Antibody variants against a pyridoxamine 5'-phosphate oxidase N-terminal domain-containing protein

The target is a pyridoxamine 5'-phosphate oxidase N-terminal domain-containing protein from Pseudomonadota: MKINDAIRADMENSVLCWLATVDDDGTPSVTPKEIFTSYGEEHIVIADIASSHSVHNAIARPKVCVSFVDVFRQKGFKLTGNARILAPGNADFQAFGADLLHMAGADFPIRNIIAVKIESVSRIWAPSYKLFPERSENERMQSAYATYGVQPV

The starting antibody Fv has a heavy chain (HC) and a light chain (LC), each numbered sequentially: VH: QVQLVQSGAEVKKPGASVKVSCKASGYTFTDHQINWVRQAPRQGLEWMGMIAPFAGVTRYAQKFKDRVTMTRDTSTSTVYMELSSLRSEDTAVYYCARDSTDIGVSDTLAYWGQGTLVTVSS VL: DIVMTQTPLSLSVTPGQPASISCRSSESLLNYVGYNLLYWYLHKPGQPPQLLIYLASKRYSGVPDRFSGSGSGTDFTLKISRVEAEDVGVYYCMQTMQLPFTFGGGTKVEIK

Folding the sequences together gives this model.
């Protein structure tokens, strides 16, 4: 499954992705991640800076789910795949992590790269896209601005 | 399915070089690093180094650093291990190995090539 | 380098009896997320090594449940609950906590 321009656009318009992993006892765990991007056409890469829990889970149970949503346009994606944990000594760390290192800057040392090879892609839509297809994206955004009490600058 | 197929046995004289190939199939070649491990007669397993095929980044064990070169050809999905200035103690079976996607770390040695015997004799 | 010490160097086992192999590392293999970066391999003559146990205690896919791994930090054990003829070969532990990756010296298992 390949990352297309629609997926990249929704990533760019999302502040957080949400990484779902499975605990040792089978309990789902979902953790927000701020620094993430695509790598080539088949990977989403996530910086691990301060949290060991997602890395612990993904090492033992590498099947994971990543979701992200543009909250103003009320759409996004859910991606599933297999995680690889790349430590700084790993030969692939610099290549898979290049953009993440730039995004994190010098102040936030990256402990690991969580590299997810994508196996499936599902679109996330707010119900209004199906129930009221005649509404423009601008109308949906104006409604979201009102809901959050904000406006664009 | 993942396969690693190595080049055939070689006989070399001391001071020569040998270049062993490892052709990968059944996966995206640039996604996974390849490790090299050898076993001399009546001895244990010895890790020599690794190569990440995407950028060609290598890591070598210090023992071999001055004599080993690992390269890859992405167009043929093949990695190479070249060992120079051969000595009789370099007589060994040489293996390439790759990690498993069932394990969330890339440092495991789950898939192995069949091995390549290199004999160094005068 | 991390030195891996295996004992015993060899075992002769009556078929159906248990076997136990020890591996000790010169430094802790426990990583910051709570896993021991310790692996067990079986090397049979004429075949490449095969992975048995990863992360000290987890059985790799297709490995019979008579094989089990335990231990933490610097002391690790591989147990075979009932040795079968197909289990003959040399067993190695390996660490990936730091480069260079290093193996134990091996433990040869034979049938009496």
């Amino acid at each position: 499954m390949k990352i297309n321009d629609a997926i990249r656009a929704d990533m760019e318009n999302s502040v957080l992705c949400w990484l779902a992993t499975v605990d040792d006892d089978g309990t789902p765990s979902v953790t927000p991640k701020e620094i993430f991007t695509s790598y080539g056409e088949e990977h989403i890469v996530i910086a691990d800076i301060a949290s060991s829990h997602s890395v612990h889970n993904a090492i033992a149970r590498p099947k994971v789910c990543v979701s992200f949503v543009d909250v103003f346009r009320q759409k996004g994606f859910k991606l599933t795949g297999n995680a690889r944990i790349l430590a700084p000594g790993n030969a692939d760390f610099q290549a898979f992590g290049a953009d993440l290192l730039h995004m994190a800057g010098a102040d936030f040392p990256i402990r690991n790269i969580i590299a997810v090879k994508i196996e499936s892609v599902s679109r996330i839509w707010a119900p209004s896209y199906k129930l009221f297809p005649e509404r423009s994206e601008n109308e949906r955004m104006q409604s979201a601005y009102a809901t959050y009490g904000v406006q664009p600058v | 399915q993942v396969q690693l197929v190595q080049s055939g046995a070689e006989v070399k004289k001391p001071g020569a070089s040998v270049k062993v190939s490892c052709k990968a199939s059944g996966y995206t070649f640039t996604d996974h690093q390849i490790n090299w491990v050898r076993q001399a007669p009546r001895q244990g397993l010895e890790w020599m180094g690794m190569i990440a095929p995407f950028a060609g980044v290598t890591r070598y064990a210090q023992k071999f650093k001055d004599r080993v070169t690992m390269t890859r050809d992405t167009s043929t999905s093949t990695v190479y291990m070249e060992l120079s200035s051969l000595r009789s103690e370099d007589t060994a079976v040489y293996y390439c190995a790759r990690d498993s996607t069932d394990i969330g770390v890339s440092d495991t040695l789950a898939y192995w090539g069949q091995g390549t015997l290199v004999t160094v004799s005068s | 380098d991390i030195v891996m010490t295996q004992t015993p160097l060899s075992l002769s086992v009556t078929p159906g009896q248990p076997a136990s192999i020890s591996c000790r590392s010169s430094e802790s293999l426990l990583n910051y997320v709570g896993y021991n970066l310790l692996y067990w391999y079986l090397h049979k003559p004429g075949q490449p090594p095969q992975l048995l146990i990863y992360l000290a205690s987890k059985r790799y896919s297709g490995v019979p449940d008579r094989f089990s791994g335990s231990g933490s930090g610097t002391d690790f054990t591989l147990k075979i609950s009932r040795v079968e003829a197909e289990d003959v070969g040399v067993y190695y532990c390996m660490q990936t906590m730091q480069l260079p990756f290093t193996f134990g010296g091996g433990t040869k298992v034979e049938i009496k």

Nothing here is measured experimentally; both the structures and the binding effects are computational predictions.

Q: Is tryptophan in place of LC Tyr35, in CDR-L1, harmful or helpful?

A: Very harmful, the prediction says. Tyrosine hydrogen-bonds to the backbone of target His56 and rests against His56, Ile59 and Ala60. With tryptophan, no reliable bound arrangement emerges. The larger ring lacks the hydroxyl and probably fits this helix poorly, so tyrosine stays.

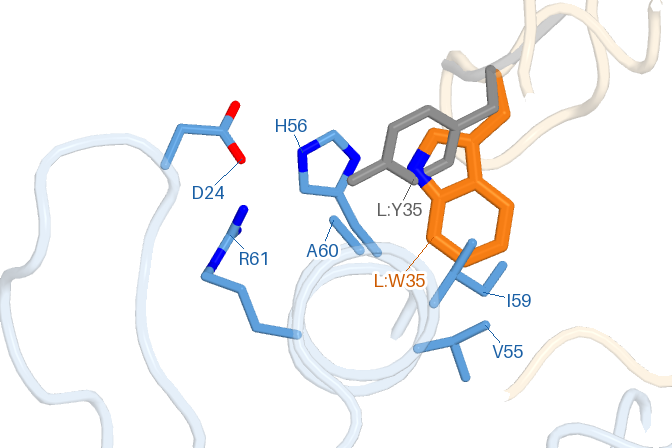
Tryptophan (orange) in place of LC Tyr35 (gray) is overlaid on the earlier pose, with target residues including His56, Ile59 and Ala60 in blue. The close-ups each come from a single predicted structure, whose polar contacts are dashed; the description keeps to bonds found in a majority of the models.

Q: Is predicted binding worse or better with methionine in place of HC Ala52, in CDR-H2?

A: Far worse. Alanine sits against target Ala91, whereas the mutant cannot be placed with confidence. There may be no room for a long side chain, and we keep the starting design.

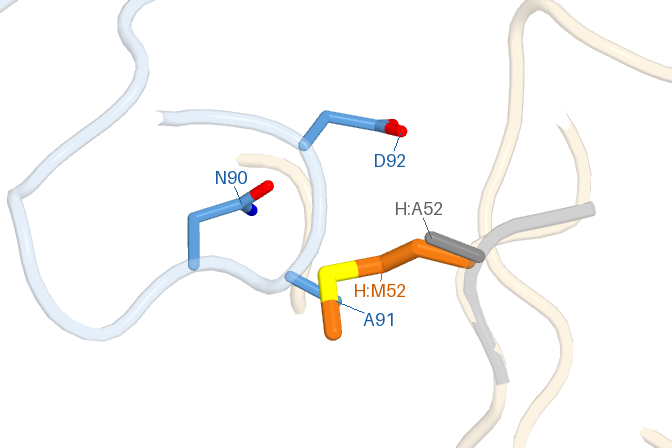
Methionine in place of HC Ala52 is overlaid on the earlier pose beside target Asn90, Ala91 and Asp92.

Q: If the mutant with glycine in place of HC Ala52 were made, would it lose grip on the target?

A: No, its grip is expected to tighten. Where alanine presses on target Ala91, glycine only grazes Ala91 and Asp92. Elsewhere, LC Lys58 no longer lies close to the like charge of target Arg61. Removing the methyl group may let the target loop settle more comfortably. This becomes the best design so far.

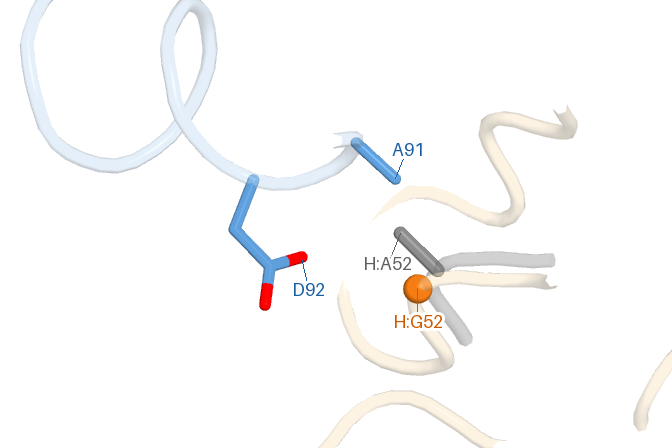
Glycine in place of HC Ala52 is shown with target Ala91 and Asp92.

Q: Is asparagine in place of HC Ser106, in CDR-H3, likely to gain or lose affinity?

A: It is predicted to lose affinity. Serine, which bonds to target Asn90 in the starting design, hydrogen-bonds to target Arg84 in the best design so far. Asparagine bonds to Asn90 instead. Its larger amide may suit this spot less well than a compact hydroxyl, and serine remains.

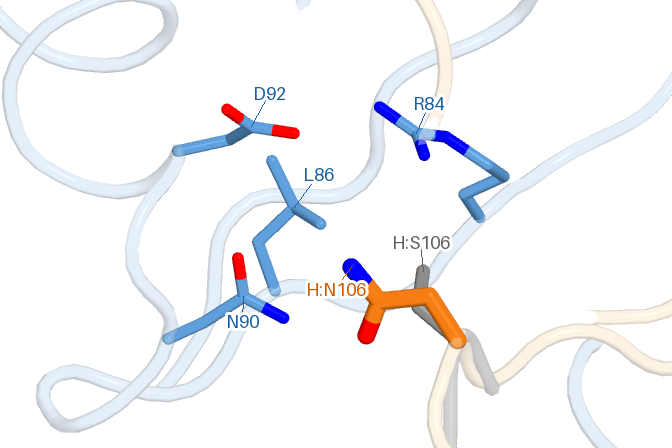
Asparagine in place of HC Ser106 is shown with target Arg84, Leu86, Asn90 and Asp92.

Q: Does isoleucine in place of HC Arg59, in CDR-H2, harm or help?

A: Neither, apparently, as computed binding is about the same. Arginine's hydrogen bond to the backbone of target Gly89 gives way to nonpolar contact with Ala91. One plausibly compensates for the other, and we keep arginine.

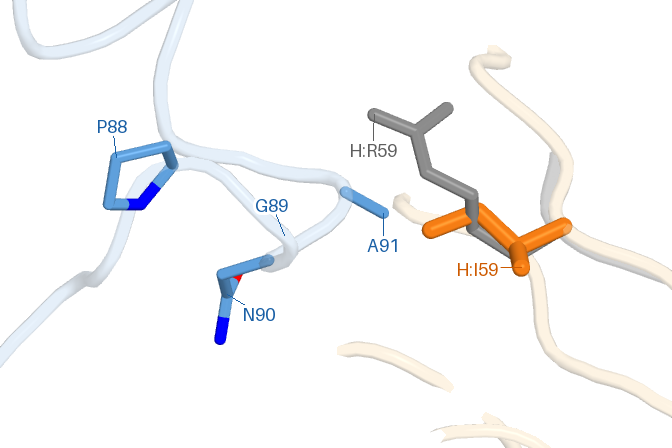
Isoleucine in place of HC Arg59 is shown with target Pro88, Gly89, Asn90 and Ala91.

Q: Is modelled binding worse or better with threonine in place of HC Pro53, in CDR-H2?

A: Better. Proline has no lasting contact with the target, and threonine only brushes target Asp92. So light a touch hardly explains the gain, though freeing the backbone from proline's ring may help the loop adjust. Threonine joins HC Gly52 in the best design so far.

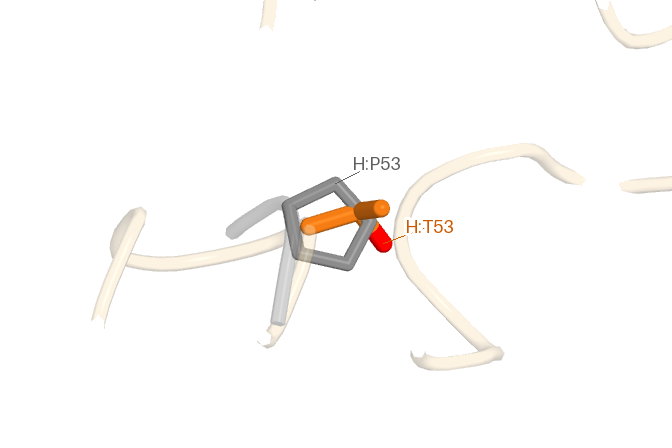
Threonine in place of HC Pro53 is shown with no target residue near enough to draw.

Q: Would tyrosine in place of HC Val105, in CDR-H3, loosen the antibody's grip?

A: No, its predicted grip stays about the same. Valine leans on target Ile59, and tyrosine reaches both Ile59 and Ile85. There seems to be room for a ring, but the added contact brings no clear benefit, so valine stays.

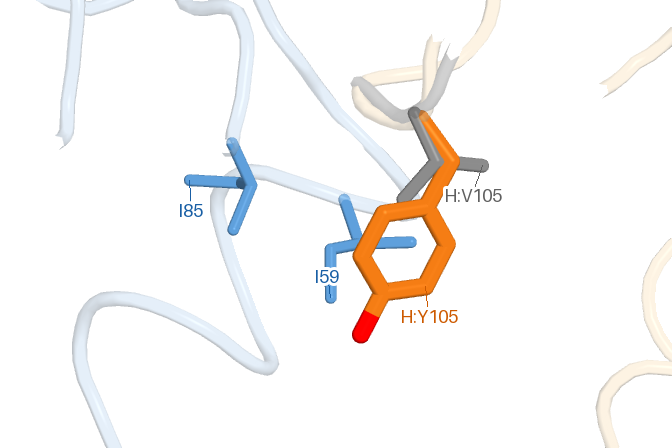
Tyrosine in place of HC Val105 is shown with target Ile59 and Ile85.

Q: Should we expect affinity to rise or fall with glutamate in place of HC Arg59?

A: The prediction is a fall. The hydrogen bond to the backbone of target Gly89 is reduced to a faint touch. Isoleucine gives up that bond without cost but gains contact with target Ala91, so glutamate's trouble may be that it brings a negative charge and no substitute packing. Arginine is retained.

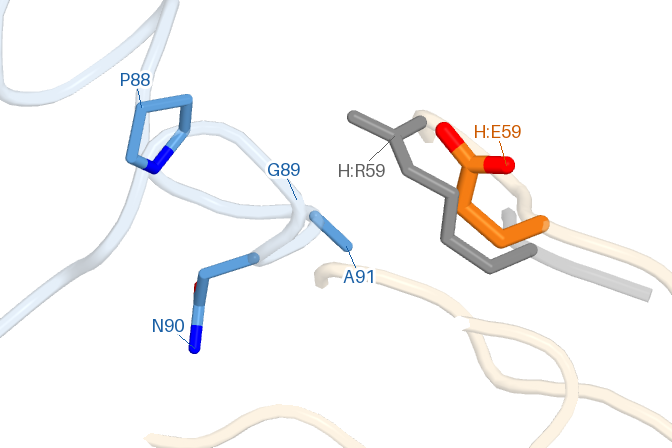
Glutamate in place of HC Arg59 is shown beside the target loop from Pro88 to Ala91.

Q: Is valine in place of HC Gly104, in CDR-H3, harmful or helpful?

A: Very harmful, by the calculation. Glycine makes backbone-to-backbone hydrogen bonds with target Ile59 and Ile85. Valine keeps only the Ile85 bond, while pressing against target Ile59, Pro62, Ala83 and Arg84.

The effects spread: HC Ser106 loses its bond to target Arg84, HC Gln33 gains bonds to target Asn90 and the Ala91 backbone, and LC Tyr32 settles against target Asn112. A branched side chain probably pushes the loop out of position, at a cost the new contacts cannot repay. We keep glycine.

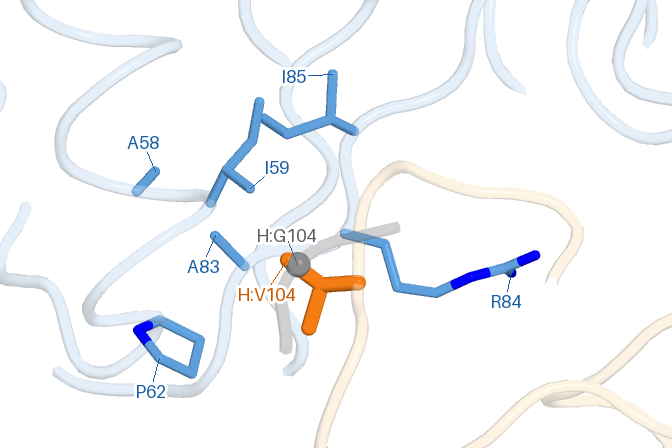
Valine in place of HC Gly104 is shown with target residues including Ile59, Pro62, Arg84 and Ile85.

Q: Is computed binding worse or better with arginine in place of HC Gly52?

A: Far worse. Glycine skims target Ala91 and Asp92, but arginine leaves the complex without a dependable structure. As with methionine, crowding is the likely cause, and glycine remains.

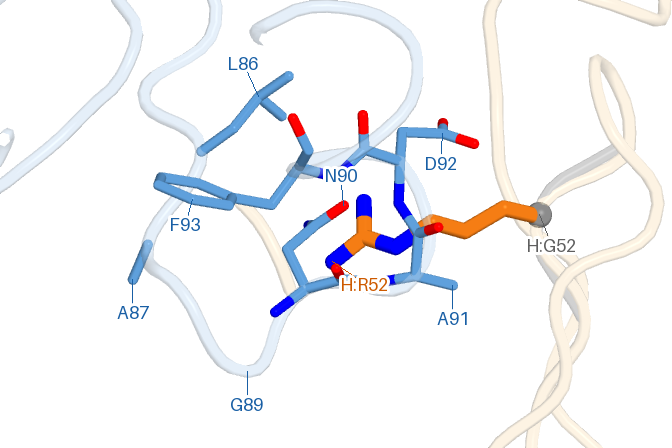
Arginine in place of HC Gly52 is overlaid on the earlier pose, with target residues including Asn90, Ala91, Asp92 and Phe93.

Q: If we put arginine in place of HC Asp102, in CDR-H3, would the antibody lose grip?

A: Yes, its grip is predicted to loosen greatly. Aspartate makes only glancing contact with target Ala60 and Pro62, yet the mutant has no trustworthy binding position. Those contacts do not explain the loss, although repulsion from target Arg61, which lies between them in sequence, is one possibility. Aspartate stays.

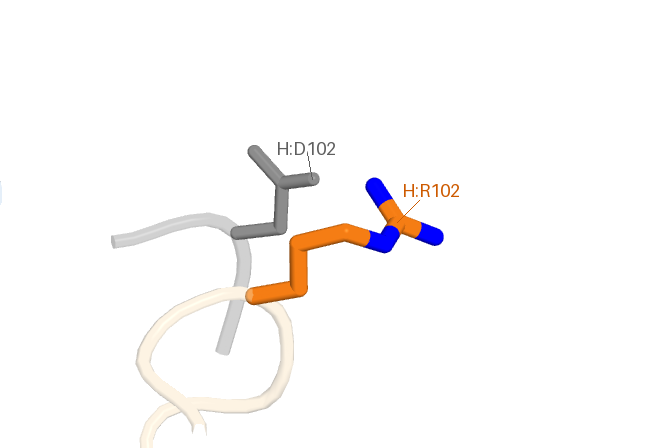
Arginine in place of HC Asp102 is shown with no target residue within drawing distance.

Q: Is the mutant with arginine in place of HC Phe54, in CDR-H2, likely to gain or lose affinity?

A: It is predicted to gain affinity. Phenylalanine lies against target Tyr39, and arginine keeps that contact while extending to Asp92 and Phe96. Its long chain and positive tip plausibly suit a patch that mixes aromatic rings with an acid.

Elsewhere, target Arg84 gains a hydrogen bond from HC His32 and a salt bridge with HC Asp99, while HC Asp31 loses its packing against target Lys117. Some of the benefit may therefore be indirect. This change is carried into the best design so far.

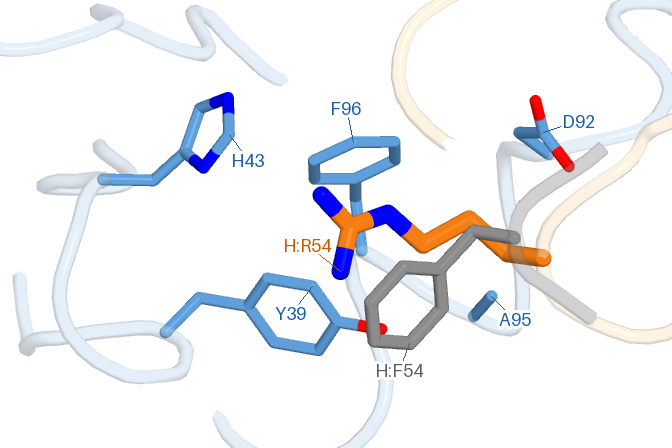
Arginine in place of HC Phe54 is shown with target Tyr39, His43, Asp92, Ala95 and Phe96.

Q: Is glutamate in place of HC Asp102 harmful or helpful?

A: Neither, according to the prediction. Aspartate grazes target Ala60 and Pro62, and glutamate only Pro62. HC Thr53 gains a backbone hydrogen bond to target Asp92, while HC Ser106 loses its bond to target Arg84. Set beside the arginine mutant, this suggests that charge matters more here than exact shape. We stay with aspartate.

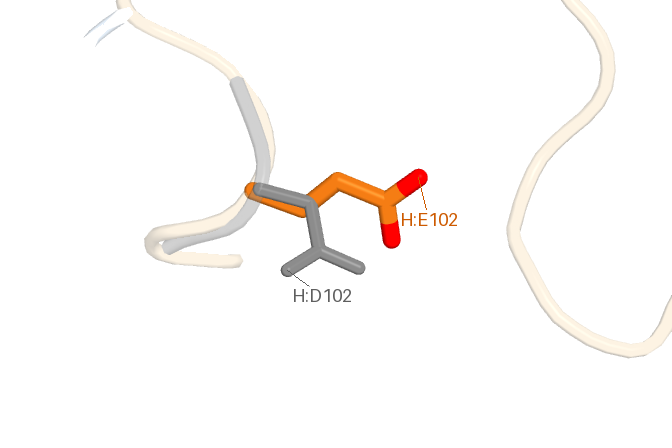
Glutamate in place of HC Asp102 is shown with no target residue close enough to include.

Q: Is predicted binding worse or better with leucine in place of HC Gly52?

A: Far worse. Glycine's light touch on target Ala91 and Asp92 gives way to a complex that cannot be modelled reliably. Methionine, arginine and leucine differ in chemistry but share bulk, which points to a lack of space. Glycine is kept.

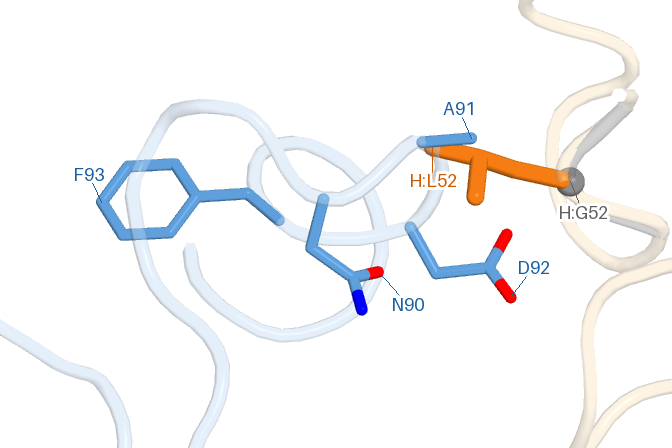
Leucine in place of HC Gly52 is overlaid on the earlier pose beside target Asn90, Ala91, Asp92 and Phe93.

Q: Would a mutant with aspartate in place of HC Thr53 lose its hold?

A: Yes, its hold is expected to weaken sharply. Threonine just reaches target Asp92, and with aspartate no convincing bound arrangement appears. The acids would probably repel each other, a problem neither proline nor threonine has. Threonine remains.

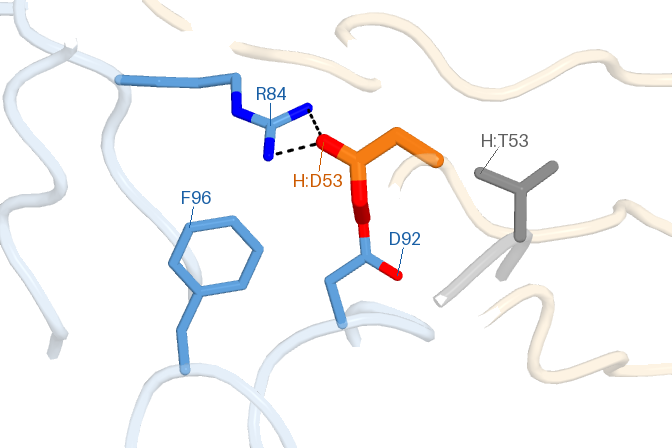
Aspartate in place of HC Thr53 is shown with target Arg84, Asp92 and Phe96.

Q: Is affinity likely to rise or fall with tryptophan in place of HC Ser106?

A: It is computed to fall a long way. Serine hydrogen-bonds to target Arg84, whereas tryptophan lies against target Val55, Ile59 and Ile85. HC His32 also loses its bond to target Arg84. Since the HC Glu102 mutant sheds serine's bond harmlessly, the likelier problem is bulk disturbing the fit, which would also agree with asparagine's smaller loss. We keep serine.

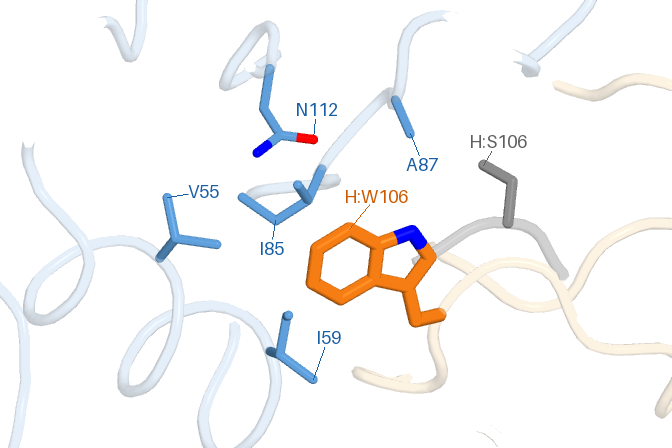
Tryptophan in place of HC Ser106 is shown with the earlier binder overlaid on the new pose, near target residues including Val55, Ile59 and Ile85.

Q: Does leucine in place of HC Asp99, in CDR-H3, harm or help?

A: It does great harm to predicted binding. Aspartate forms a salt bridge with target Arg84, while leucine finds no stable partner on the target. HC His32 and HC Ser106 lose their bonds to that arginine too, suggesting that the acid holds a whole polar network together. Aspartate stays.

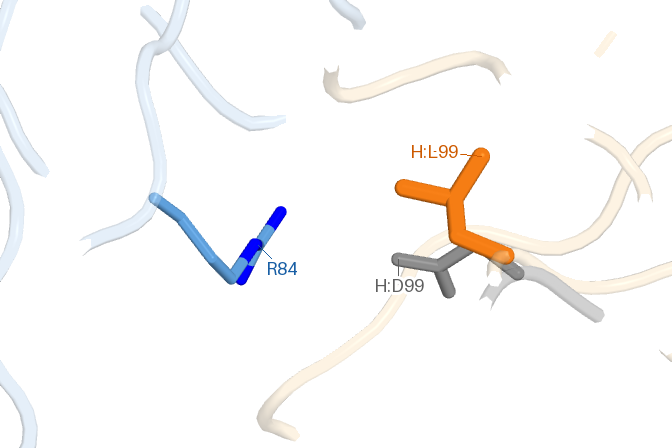
Leucine in place of HC Asp99 is shown with target Arg84.

The best design overall has glycine in place of HC Ala52, threonine in place of HC Pro53 and arginine in place of HC Phe54. It is predicted to bind far better than the starting design, and its interface is modelled with confidence.

Its sequence is: VH: QVQLVQSGAEVKKPGASVKVSCKASGYTFTDHQINWVRQAPRQGLEWMGMIGTRAGVTRYAQKFKDRVTMTRDTSTSTVYMELSSLRSEDTAVYYCARDSTDIGVSDTLAYWGQGTLVTVSS VL: DIVMTQTPLSLSVTPGQPASISCRSSESLLNYVGYNLLYWYLHKPGQPPQLLIYLASKRYSGVPDRFSGSGSGTDFTLKISRVEAEDVGVYYCMQTMQLPFTFGGGTKVEIK

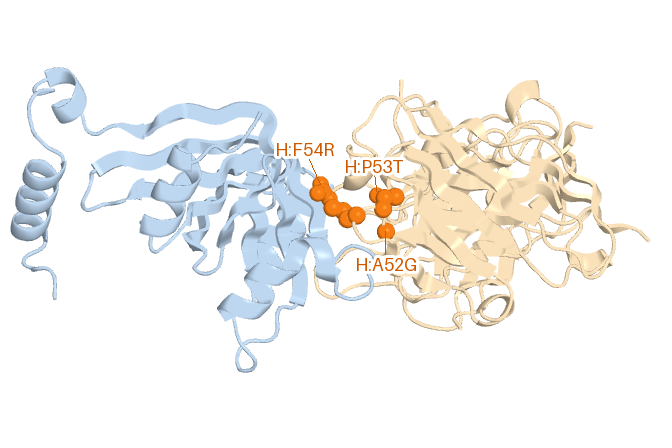
The whole final complex is shown with the target in pale blue, the antibody in pale orange and the side chains that differ from the start as orange spheres.

What does this target want from a binder? In CDR-H3, the predictions favor polar partners around target Arg84: an acid at HC 99 and a small serine at HC 106, supported by HC His32 from CDR-H1. They favor glycine at HC 104, whose backbone bonds to target Ile59 and Ile85. HC 105 accepts valine or tyrosine, and HC 102 accepts either acid.

In CDR-H2, they favor glycine at HC 52 beside target Ala91, neutral threonine at HC 53 near target Asp92, and arginine at HC 54 across target Tyr39, Asp92 and Phe96. HC 59 can either hydrogen-bond through arginine or pack through isoleucine. Along the target helix, tyrosine is preferred to tryptophan at LC 35. LC Tyr32 and LC Val33 also meet that helix, and HC Asp31 pairs with target Lys117, though no mutant tests these positions.

The predictions argue against bulk at HC 52, HC 104 and HC 106, an acid at HC 53 or HC 59, arginine at HC 102, and removing the acid at HC 99. Extra nonpolar contact appears to be a poor trade when it disturbs the backbone bonds or the network around target Arg84.